A binder for this site on the peptidase C39 domain of LktB, the leukotoxin translocation ATP-binding protein of Mannheimia haemolytica, faces a mixed surface. Nonpolar side chains lie among charged groups and exposed backbone, and any polar group that gets buried needs a partner to replace the water it loses.

The target sequence is: MEANHQRNDLGLVALTMLAQYHNISLNPEEIKHKFDLDGKGLSLTSWLLAAKSLALKAKHIKKEISRLHLVNLPALVWQDNGKHFLLVKVDTDNNRYLTYNLEQDAPQILSQDEFEACYQGQLILV

The starting antibody Fv is: VH: QVQLVQSGAEVKKPGASVKVSCKASGYNFTGKFINWVRQAPGQGLEWMGEIFPLLNIIYYDEKFQGRVTMTRDTSISTAYMELSRLRSDDTAVYYCARGTKRAGEGFDYWGQGTTVTVSS VL: DIQMTQSPSFLSASVGDRVTITCRASQSIGLLLAWYQQKPEKAPKRLIYKASTLHSGVPSRFSGSGSGTEFTLTISSLQPEDFATYYCQQSGLTTKTFGQGTKLEIK

Predicted starting complex, target first:
């Protein structure tokens, strides 16, 4: 069964999954009411405030592709267009990336060219 | 300290199924891959597949596709491997092993192994 | 599908010898290789990962080298406790392949 509200806001979907990773349940409607101020999904600032309200230690960082092997994974790849995804595993020798597509609810392997085409350098670590 | 503790030995007849459990402790279970590896008597190691418990991301080796099912229960930090339509050449020790988030790192911790014997 | 071939399959050596075991991949795997030691009736133990990085607590007489398709595990001065079977493993992003193993016996 799919949660309609989570599928409309990929930031909220990611927050729910990352909270589960830390053994925290959340009510997506409650988070949306408190933090989705304009009804267009969680902004970066609102996402971080929502995470803080759940006692999650979240940190927004900028990280070059060449340094992703140093990042604690899984991490949320933040996208200005709202098409966020999770980075799960990296292969720095062959420049391939195991990601989780939040919209399709499925893993994806991205090549160097595919990853470079979408990665804007922003991560949220939890 | 990280520990992977597996279920006990099994004796099965051809055509049956076996389900081996692997209980993890000492780390955040959902954030690391669990791999399954088997070893027939006197033979080498054979990778069967892996699962990422948080997101239920699963990859099987082609040899086992269609007969193996990997699952988990995150509430008790336990991974499972079920092998169906057993044959005598499925007699082996079955291991669970922990993978990491970077390719090339292999498996840093292993369970003690579970002997599965398939005999008529 | 990546095949991993070890040589030799069997090796006999004396305490103090320098021992090498070779692992060859059917296609380039970069540095995505691990080495394991397995003693009888025991689970394998990781020795080396990313071709040359020594796992914590593994004696410094073990070393790994190579990249691409050709890799070597070296034991610089063989000890009695090194009697075991050694496996290489291609450890890719999603799939893994073990070599067939090298059984090392002490003379």
């Amino acid at each position: 069964m799919e949660a309609n509200h989570q599928r409309n806001d990929l930031g909220l979907v990611a927050l729910t999954m990352l909270a589960q990773y830390h053994n925290i349940s959340l009510n997506p409607e409650e988070i949306k009411h408190k933090f989705d101020l304009d009804g267009k999904g969680l902004s970066l600032t609102s996402w971080l405030l929502a995470a803080k309200s759940l006692a999650l230690k979240a940190k927004h960082i900028k990280k070059e592709i060449s340094r992703l092997h140093l990042v604690n994974l899984p991490a949320l790849v933040w996208q200005d267009n709202g098409k966020h995804f999770l980075l799960v595993k990296v292969d720095t020798d062959n420049n391939r990336y195991l990601t989780y597509n939040l919209e399709q609810d499925a893993p994806q392997i991205l090549s160097q060219d595919e990853f470079e085409a979408c990665y804007q350098g922003q991560l949220i670590l939890v | 300290q990280v520990q992977l503790v597996q279920s006990g030995a099994e004796v099965k007849k051809p055509g049956a199924s076996v389900k081996v459990s692997c209980k993890a402790s000492g780390y955040n279970f959902t954030g690391k891959f669990i791999n399954w590896v088997r070893q027939a008597p006197g033979q080498g190691l054979e990778w069967m597949g892996e699962i990422f418990p948080l997101l239920n991301i699963i990859y099987y080796d082609e040899k086992f596709q269609g007969r193996v099912t990997m699952t988990r229960d995150t509430s008790i930090s336990t991974a499972y491997m079920e092998l169906s339509r057993l044959r005598s050449d499925d007699t082996a020790v079955y291991y669970c092993a922990r993978g990491t988030k970077r390719a090339g790192e292999g498996f840093d911790y292993w369970g003690q192994g579970t002997t599965v014997t398939v005999s008529s | 599908d990546i095949q991993m071939t070890q040589s030799p399959s069997f090796l006999s050596a004396s305490v103090g010898d320098r021992v090498t075991i070779t692992c060859r991949a059917s296609q380039s795997i970069g540095l995505l290789l691990a080495w394991y030691q397995q003693k009888p009736e025991k689970a394998p133990k990781r020795l080396i990962y990313k071709a040359s990085t020594l796992h914590s607590g593994v004696p410094s007489r073990f070393s790994g080298s190579g990249s691409g398709t050709e890799f070597t595990l070296t034991i610089s001065s063989l000890q009695p406790e090194d009697f075991a079977t050694y496996y290489c493993q291609q450890s890719g992003l999603t799939t893994k392949t073990f070599g067939q193993g090298t059984k090392l016996e002490i003379k």

Numbering runs sequentially along each chain. All structures and outcomes here are computed rather than measured, with each substitution's effect inferred from how a model rates the predicted interface. Each candidate is built on, and compared with, the best design so far, called the parent sequence.

What happens with heavy-chain L54F + light-chain L31R, where the first leucine rests on target Tyr21 and the second only grazes target Asp93? The candidate is predicted to bind slightly better and becomes the parent sequence. Phe54 reaches target Met17, Leu18, Tyr21 and Pro74, while Arg31 stays peripheral. The ring plausibly suits this nonpolar patch, but the paired change cannot assign credit.

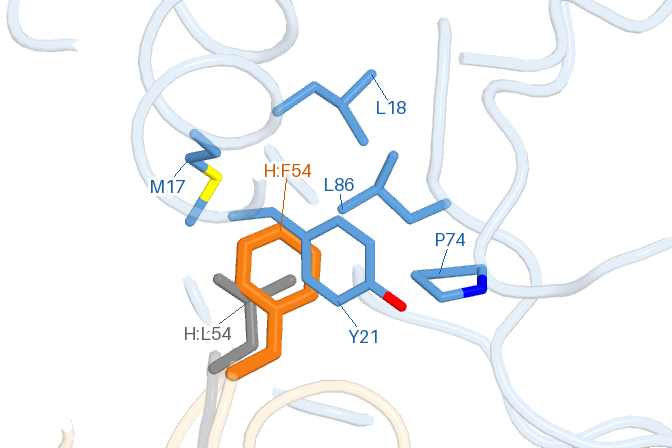
Heavy-chain L54F, with the old side chain gray and the new one orange, is shown beside target Met17, Leu18, Tyr21 and Pro74 in blue. Dashes in these pictures mark polar contacts in a single prediction; the discussion ignores those that don't recur across predictions.

Heavy-chain Gly31 scarcely meets target Tyr21, so what does G31L do? Predicted binding stays about level, and the parent sequence stands. The leucine lies against target Tyr21 and Pro74, but light-chain Lys50 loses its salt bridge to target Asp93, which may offset the added packing.

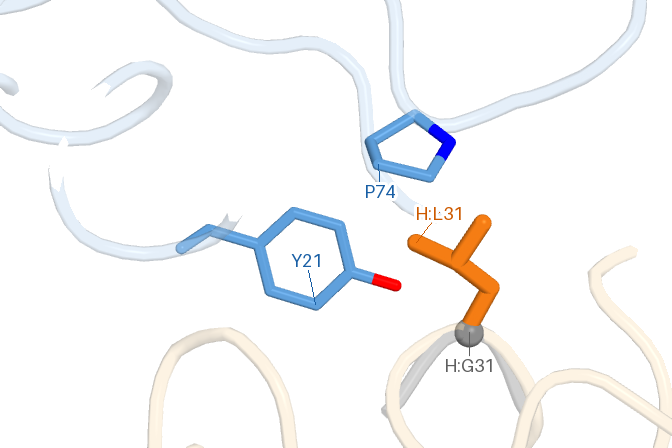
Heavy-chain G31L is shown with target Tyr21 and Pro74.

How does heavy-chain R102Y fare, replacing a CDR-H3 arginine that leans on target His69? The calculation has no real preference, so arginine stays. Tyrosine keeps that contact, touches target Val90 and hydrogen-bonds to the backbone of target Val71. These contacts do not explain the flat result.

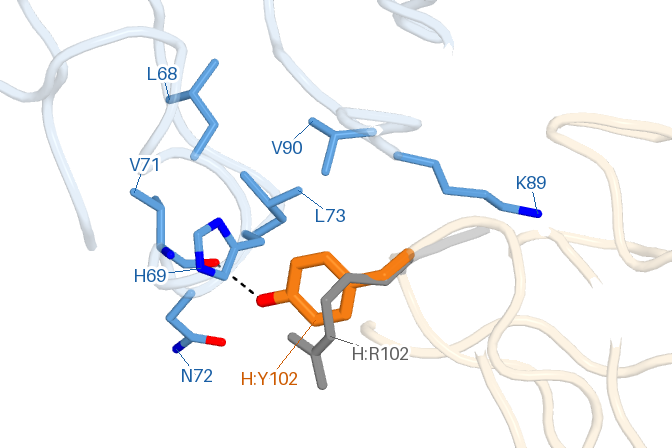
Heavy-chain R102Y appears near target His69, Val71 and Val90.

Light-chain Lys96, in CDR-L3, sits close to target Lys89; what follows from K96Y? The substitution is computed to be slightly favorable and is carried forward. Tyrosine hydrogen-bonds to Lys89, probably helping by replacing a repelling positive charge with a neutral partner. Heavy-chain Glu50 loses its salt bridge to that same lysine, perhaps limiting the gain.

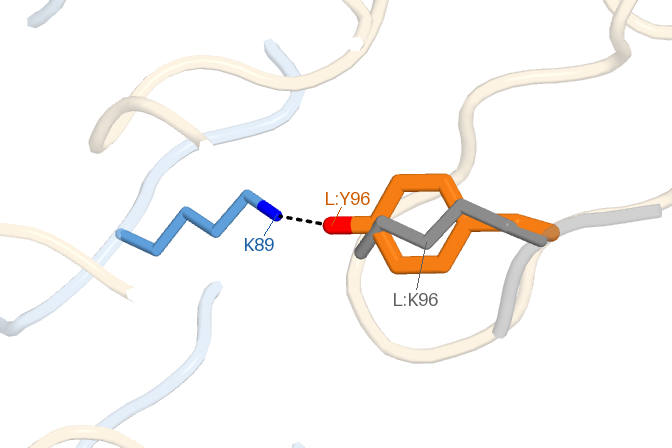
Light-chain K96Y is drawn with target Lys89.

What about light-chain L32Q, at a CDR-L1 leucine lying against target Asp91 and Asp93? Expected binding hardly moves, and leucine is retained. Glutamine hydrogen-bonds to both aspartates, but such bonds may merely replace those already made with water.

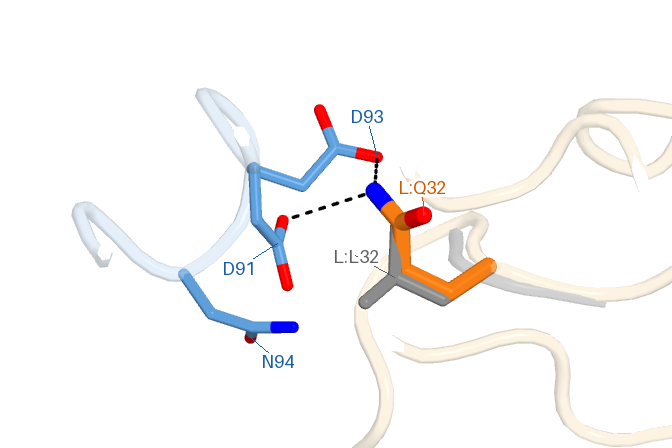
Light-chain L32Q is shown beside target Asp91, Asp93 and Asn94.

Heavy-chain Phe54 covers the patch around target Tyr21, while heavy-chain Ala103 touches target Asp91 and pairs backbones with target Val90. What comes of F54E + A103H? This candidate is expected to be a far weaker binder and is dropped. Its placement is too uncertain to read contacts from. A charge on the nonpolar patch, crowding beside the backbone pairing, or both could be responsible.

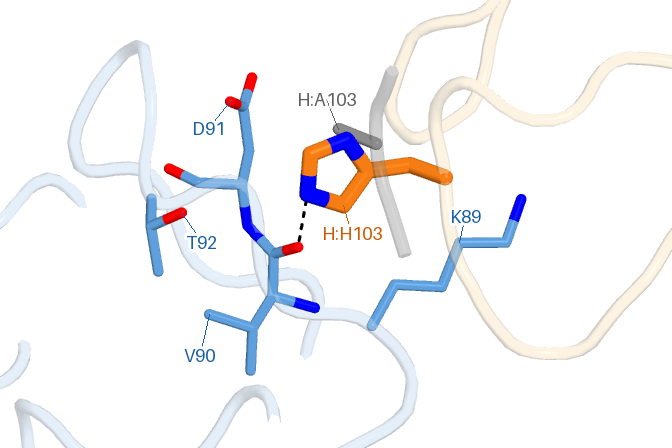
Heavy-chain A103H appears with target Lys89, Val90, Asp91 and Thr92.

How does the interface respond to heavy-chain F33V, at a CDR-H1 ring that meets target Val88, Lys89 and Leu98? The candidate is predicted to bind about equally well and is not adopted. Valine makes no lasting contact, but heavy-chain Phe52 picks up target Lys89 and Leu98, suggesting that a neighbor can compensate.

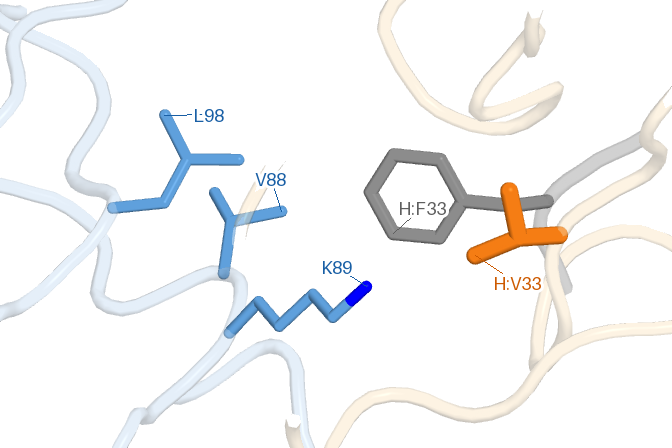
Heavy-chain F33V is drawn beside target Val88, Lys89 and Leu98.

What is the effect of heavy-chain L55F + T100D, where the leucine contacts target Leu86 and Tyr100 and the threonine brushes target Lys89? The pair is disfavored by the calculation and set aside. Phe55 adds target Val88, while Asp100 forms no salt bridge with Lys89. Heavy-chain Phe52 and Phe54 both lose target Pro74, so the added ring may displace its neighbors, though the unpaired acid could also be costly.

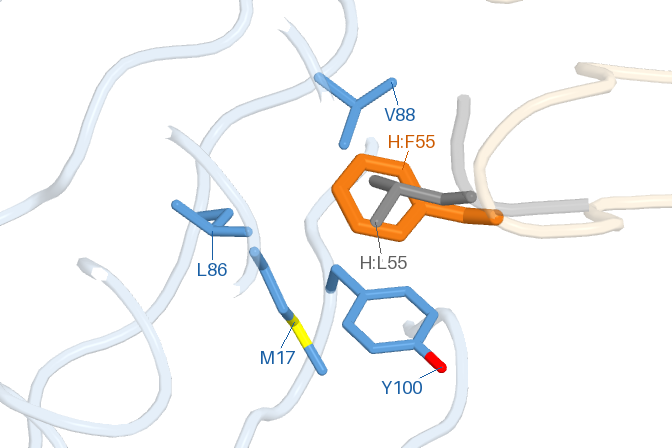
Heavy-chain L55F is shown with target Met17, Leu86, Val88 and Tyr100.

With heavy-chain Phe54 nestled among target Met17, Leu18, Tyr21 and Pro74, what does F54W bring? It is computed to be roughly neutral, so phenylalanine remains. Tryptophan keeps these partners and adds target Leu86, implying that the patch accepts a larger nonpolar group without rewarding it.

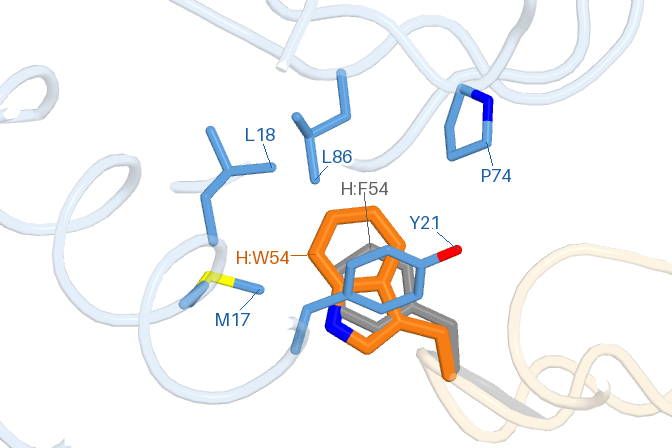
Heavy-chain F54W appears among target Met17, Leu18, Tyr21, Pro74 and Leu86.

Heavy-chain Asn28 only skims target Tyr21 in the parent sequence; how does N28M compare? Modelled binding is much the same, and asparagine stays. Methionine settles against the tyrosine, perhaps too near the rim of the interface to matter.

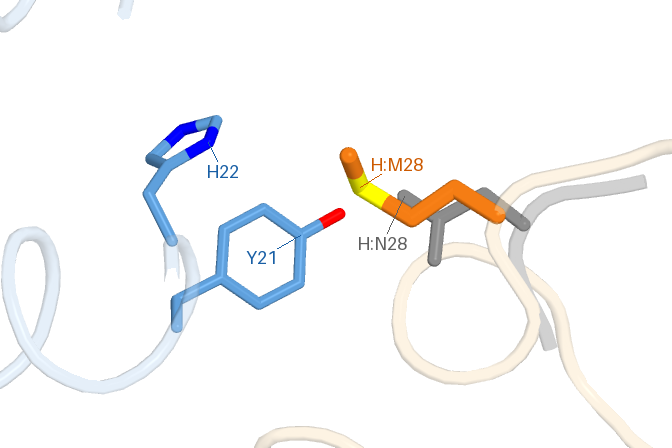
Heavy-chain N28M is drawn with target Tyr21 and His22.

Light-chain Leu93 lies among target Lys89, Val90, Arg96, Tyr97, Leu98 and Ile109, with its backbone hydrogen-bonded to Lys89. Where does L93H lead? The candidate is predicted to bind far worse and is discarded. Histidine keeps the hydrogen bond and gains target Asp91, but loses Val90 and Ile109. Heavy-chain Lys101 also loses its backbone pairing with target Val90. A flat, polar ring probably fits this largely nonpolar niche poorly and unsettles the adjacent loop.

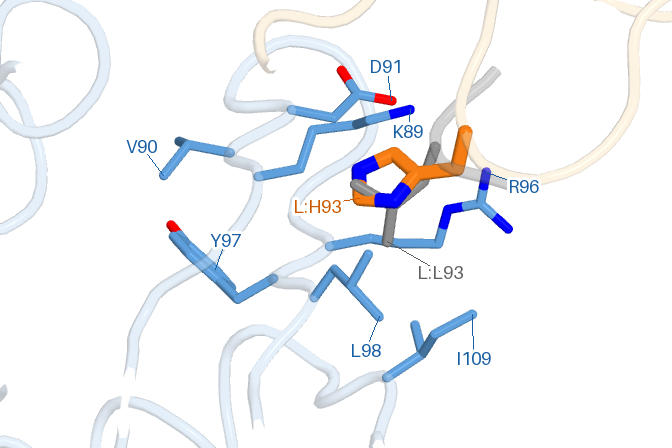
Light-chain L93H is shown among target Lys89, Val90, Asp91, Arg96, Leu98 and Ile109.

What if heavy-chain F54K replaces the ring that spans target Met17, Leu18, Tyr21 and Pro74? A weaker binder is expected, and the parent sequence is kept. Of those partners lysine retains only Tyr21, to which its backbone also hydrogen-bonds. The likely cost is bringing a charge to a nonpolar surface.

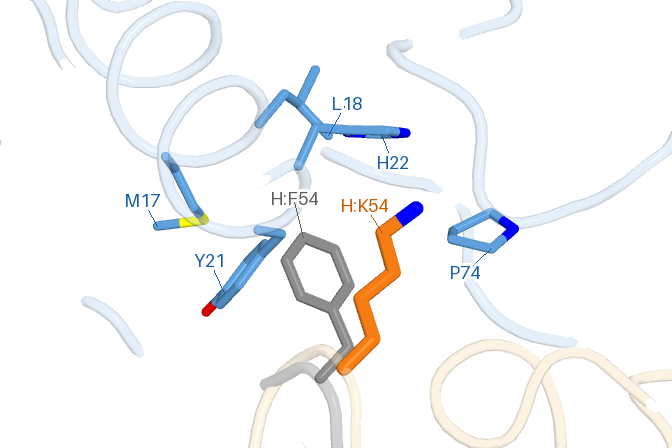
Heavy-chain F54K appears beside target Met17, Leu18, Tyr21 and Pro74.

With light-chain Tyr96 now present, how does heavy-chain R102Y behave at the arginine resting on target His69? Predicted binding is again essentially unchanged, so the substitution is left out. Tyrosine again adds target Val90 and a bond to the target Val71 backbone, while contacts gained and lost elsewhere may cancel.

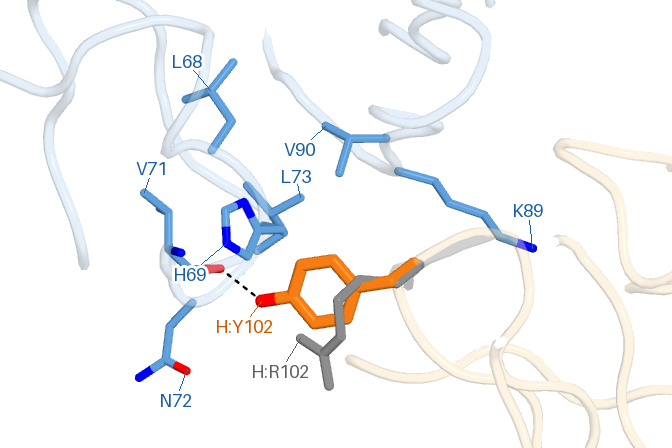
Heavy-chain R102Y is drawn with target His69, Val71, Leu73 and Val90.

Heavy-chain Lys101 lies along target Leu73, hydrogen-bonds to its backbone and pairs backbones with target Val90. What does K101N change? It is plainly favored by the calculation and joins the parent sequence. Asparagine keeps the packing and the pairing, but hydrogen-bonds to the backbone of target Val88 instead of Leu73. A short, neutral amide probably satisfies this strand edge at less cost than a flexible, charged lysine.

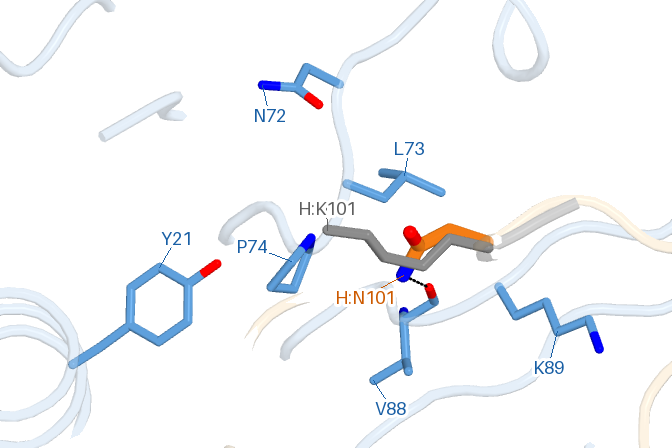
Heavy-chain K101N is shown near target Leu73, Pro74, Val88 and Lys89.

How does heavy-chain N101K + light-chain L32G turn out, given that the asparagine bonds to target Val88 and the leucine contacts target Asp91 and Asp93? The combination is computed to be unfavorable and is not kept. Lysine returns to the target Leu73 backbone, and glycine hardly reaches Asp93. The result fits the earlier preference for asparagine, leaving the share due to glycine unknown.

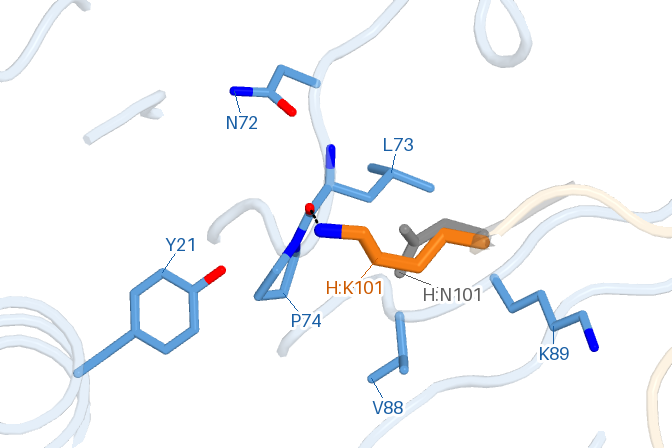
Heavy-chain N101K appears with target Leu73, Pro74, Val88 and Lys89.

What results from heavy-chain F54L, at the ring touching target Met17, Leu18, Tyr21 and Pro74? The candidate is expected to bind about as well, and phenylalanine stays. Leucine keeps only Tyr21, adding a hydrogen bond through its own backbone, and heavy-chain Arg72 and Thr74 also engage that tyrosine. Lysine at position 54 makes similar contacts yet fares worse, so nonpolar character seems to matter more than reach.

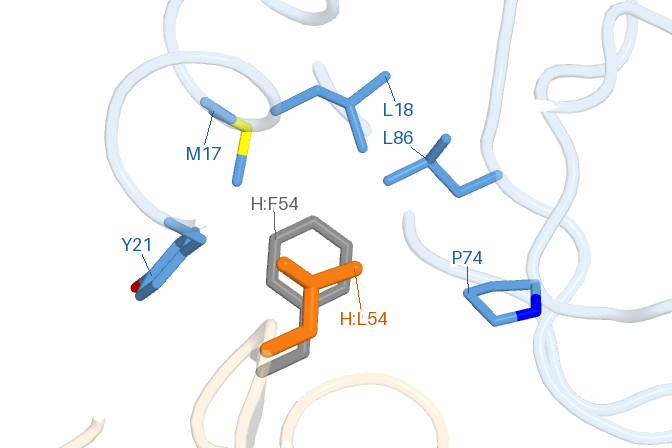
Heavy-chain F54L is drawn beside target Met17, Leu18, Tyr21 and Pro74.

The best design overall carries heavy-chain L54F + K101N and light-chain L31R + K96Y. It is predicted to bind far better than the start, with a confidently modelled interface.

Its sequence is: VH: QVQLVQSGAEVKKPGASVKVSCKASGYNFTGKFINWVRQAPGQGLEWMGEIFPFLNIIYYDEKFQGRVTMTRDTSISTAYMELSRLRSDDTAVYYCARGTNRAGEGFDYWGQGTTVTVSS VL: DIQMTQSPSFLSASVGDRVTITCRASQSIGRLLAWYQQKPEKAPKRLIYKASTLHSGVPSRFSGSGSGTEFTLTISSLQPEDFATYYCQQSGLTTYTFGQGTKLEIK

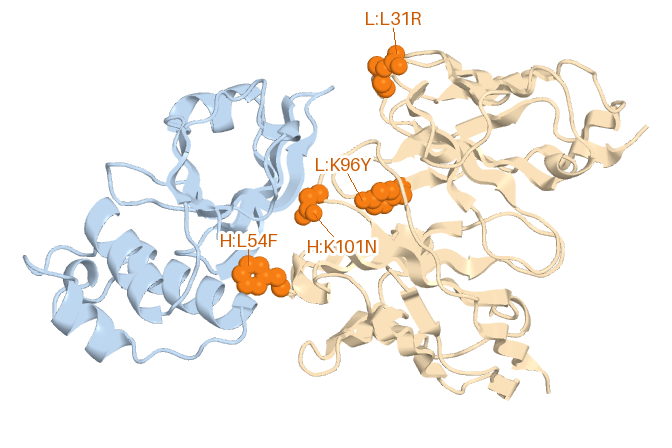
The whole final complex shows the target in pale blue and the binder in pale orange, with side chains that differ from the start as orange spheres.

For this target, the predictions favor nonpolar packing around a set of backbone hydrogen bonds. Heavy-chain Phe52, Leu55, Ile57 and Tyr59 cover the surface around target Leu86, Val88, Leu98 and Tyr100. Heavy-chain position 54 wants a hydrophobic side chain against target Tyr21, with leucine, phenylalanine and tryptophan all comparable. Heavy-chain Asn101 and Ala103 pair with the backbone of target Val90, and the short amide at 101 also bonds to the target Val88 backbone. On the light chain, the predictions favor leucine at 93 and, more mildly, a neutral hydrogen-bonding tyrosine at 96 facing target Lys89.

They argue against histidine at light-chain 93, a charge at heavy-chain 54, and lysine at heavy-chain 101 or light-chain 96. Heavy-chain L55F + T100D and F54E + A103H are disfavored as pairs. Extra contacts from heavy-chain 28, 31 and 102 or light-chain 32 bring no clear gain in predicted binding.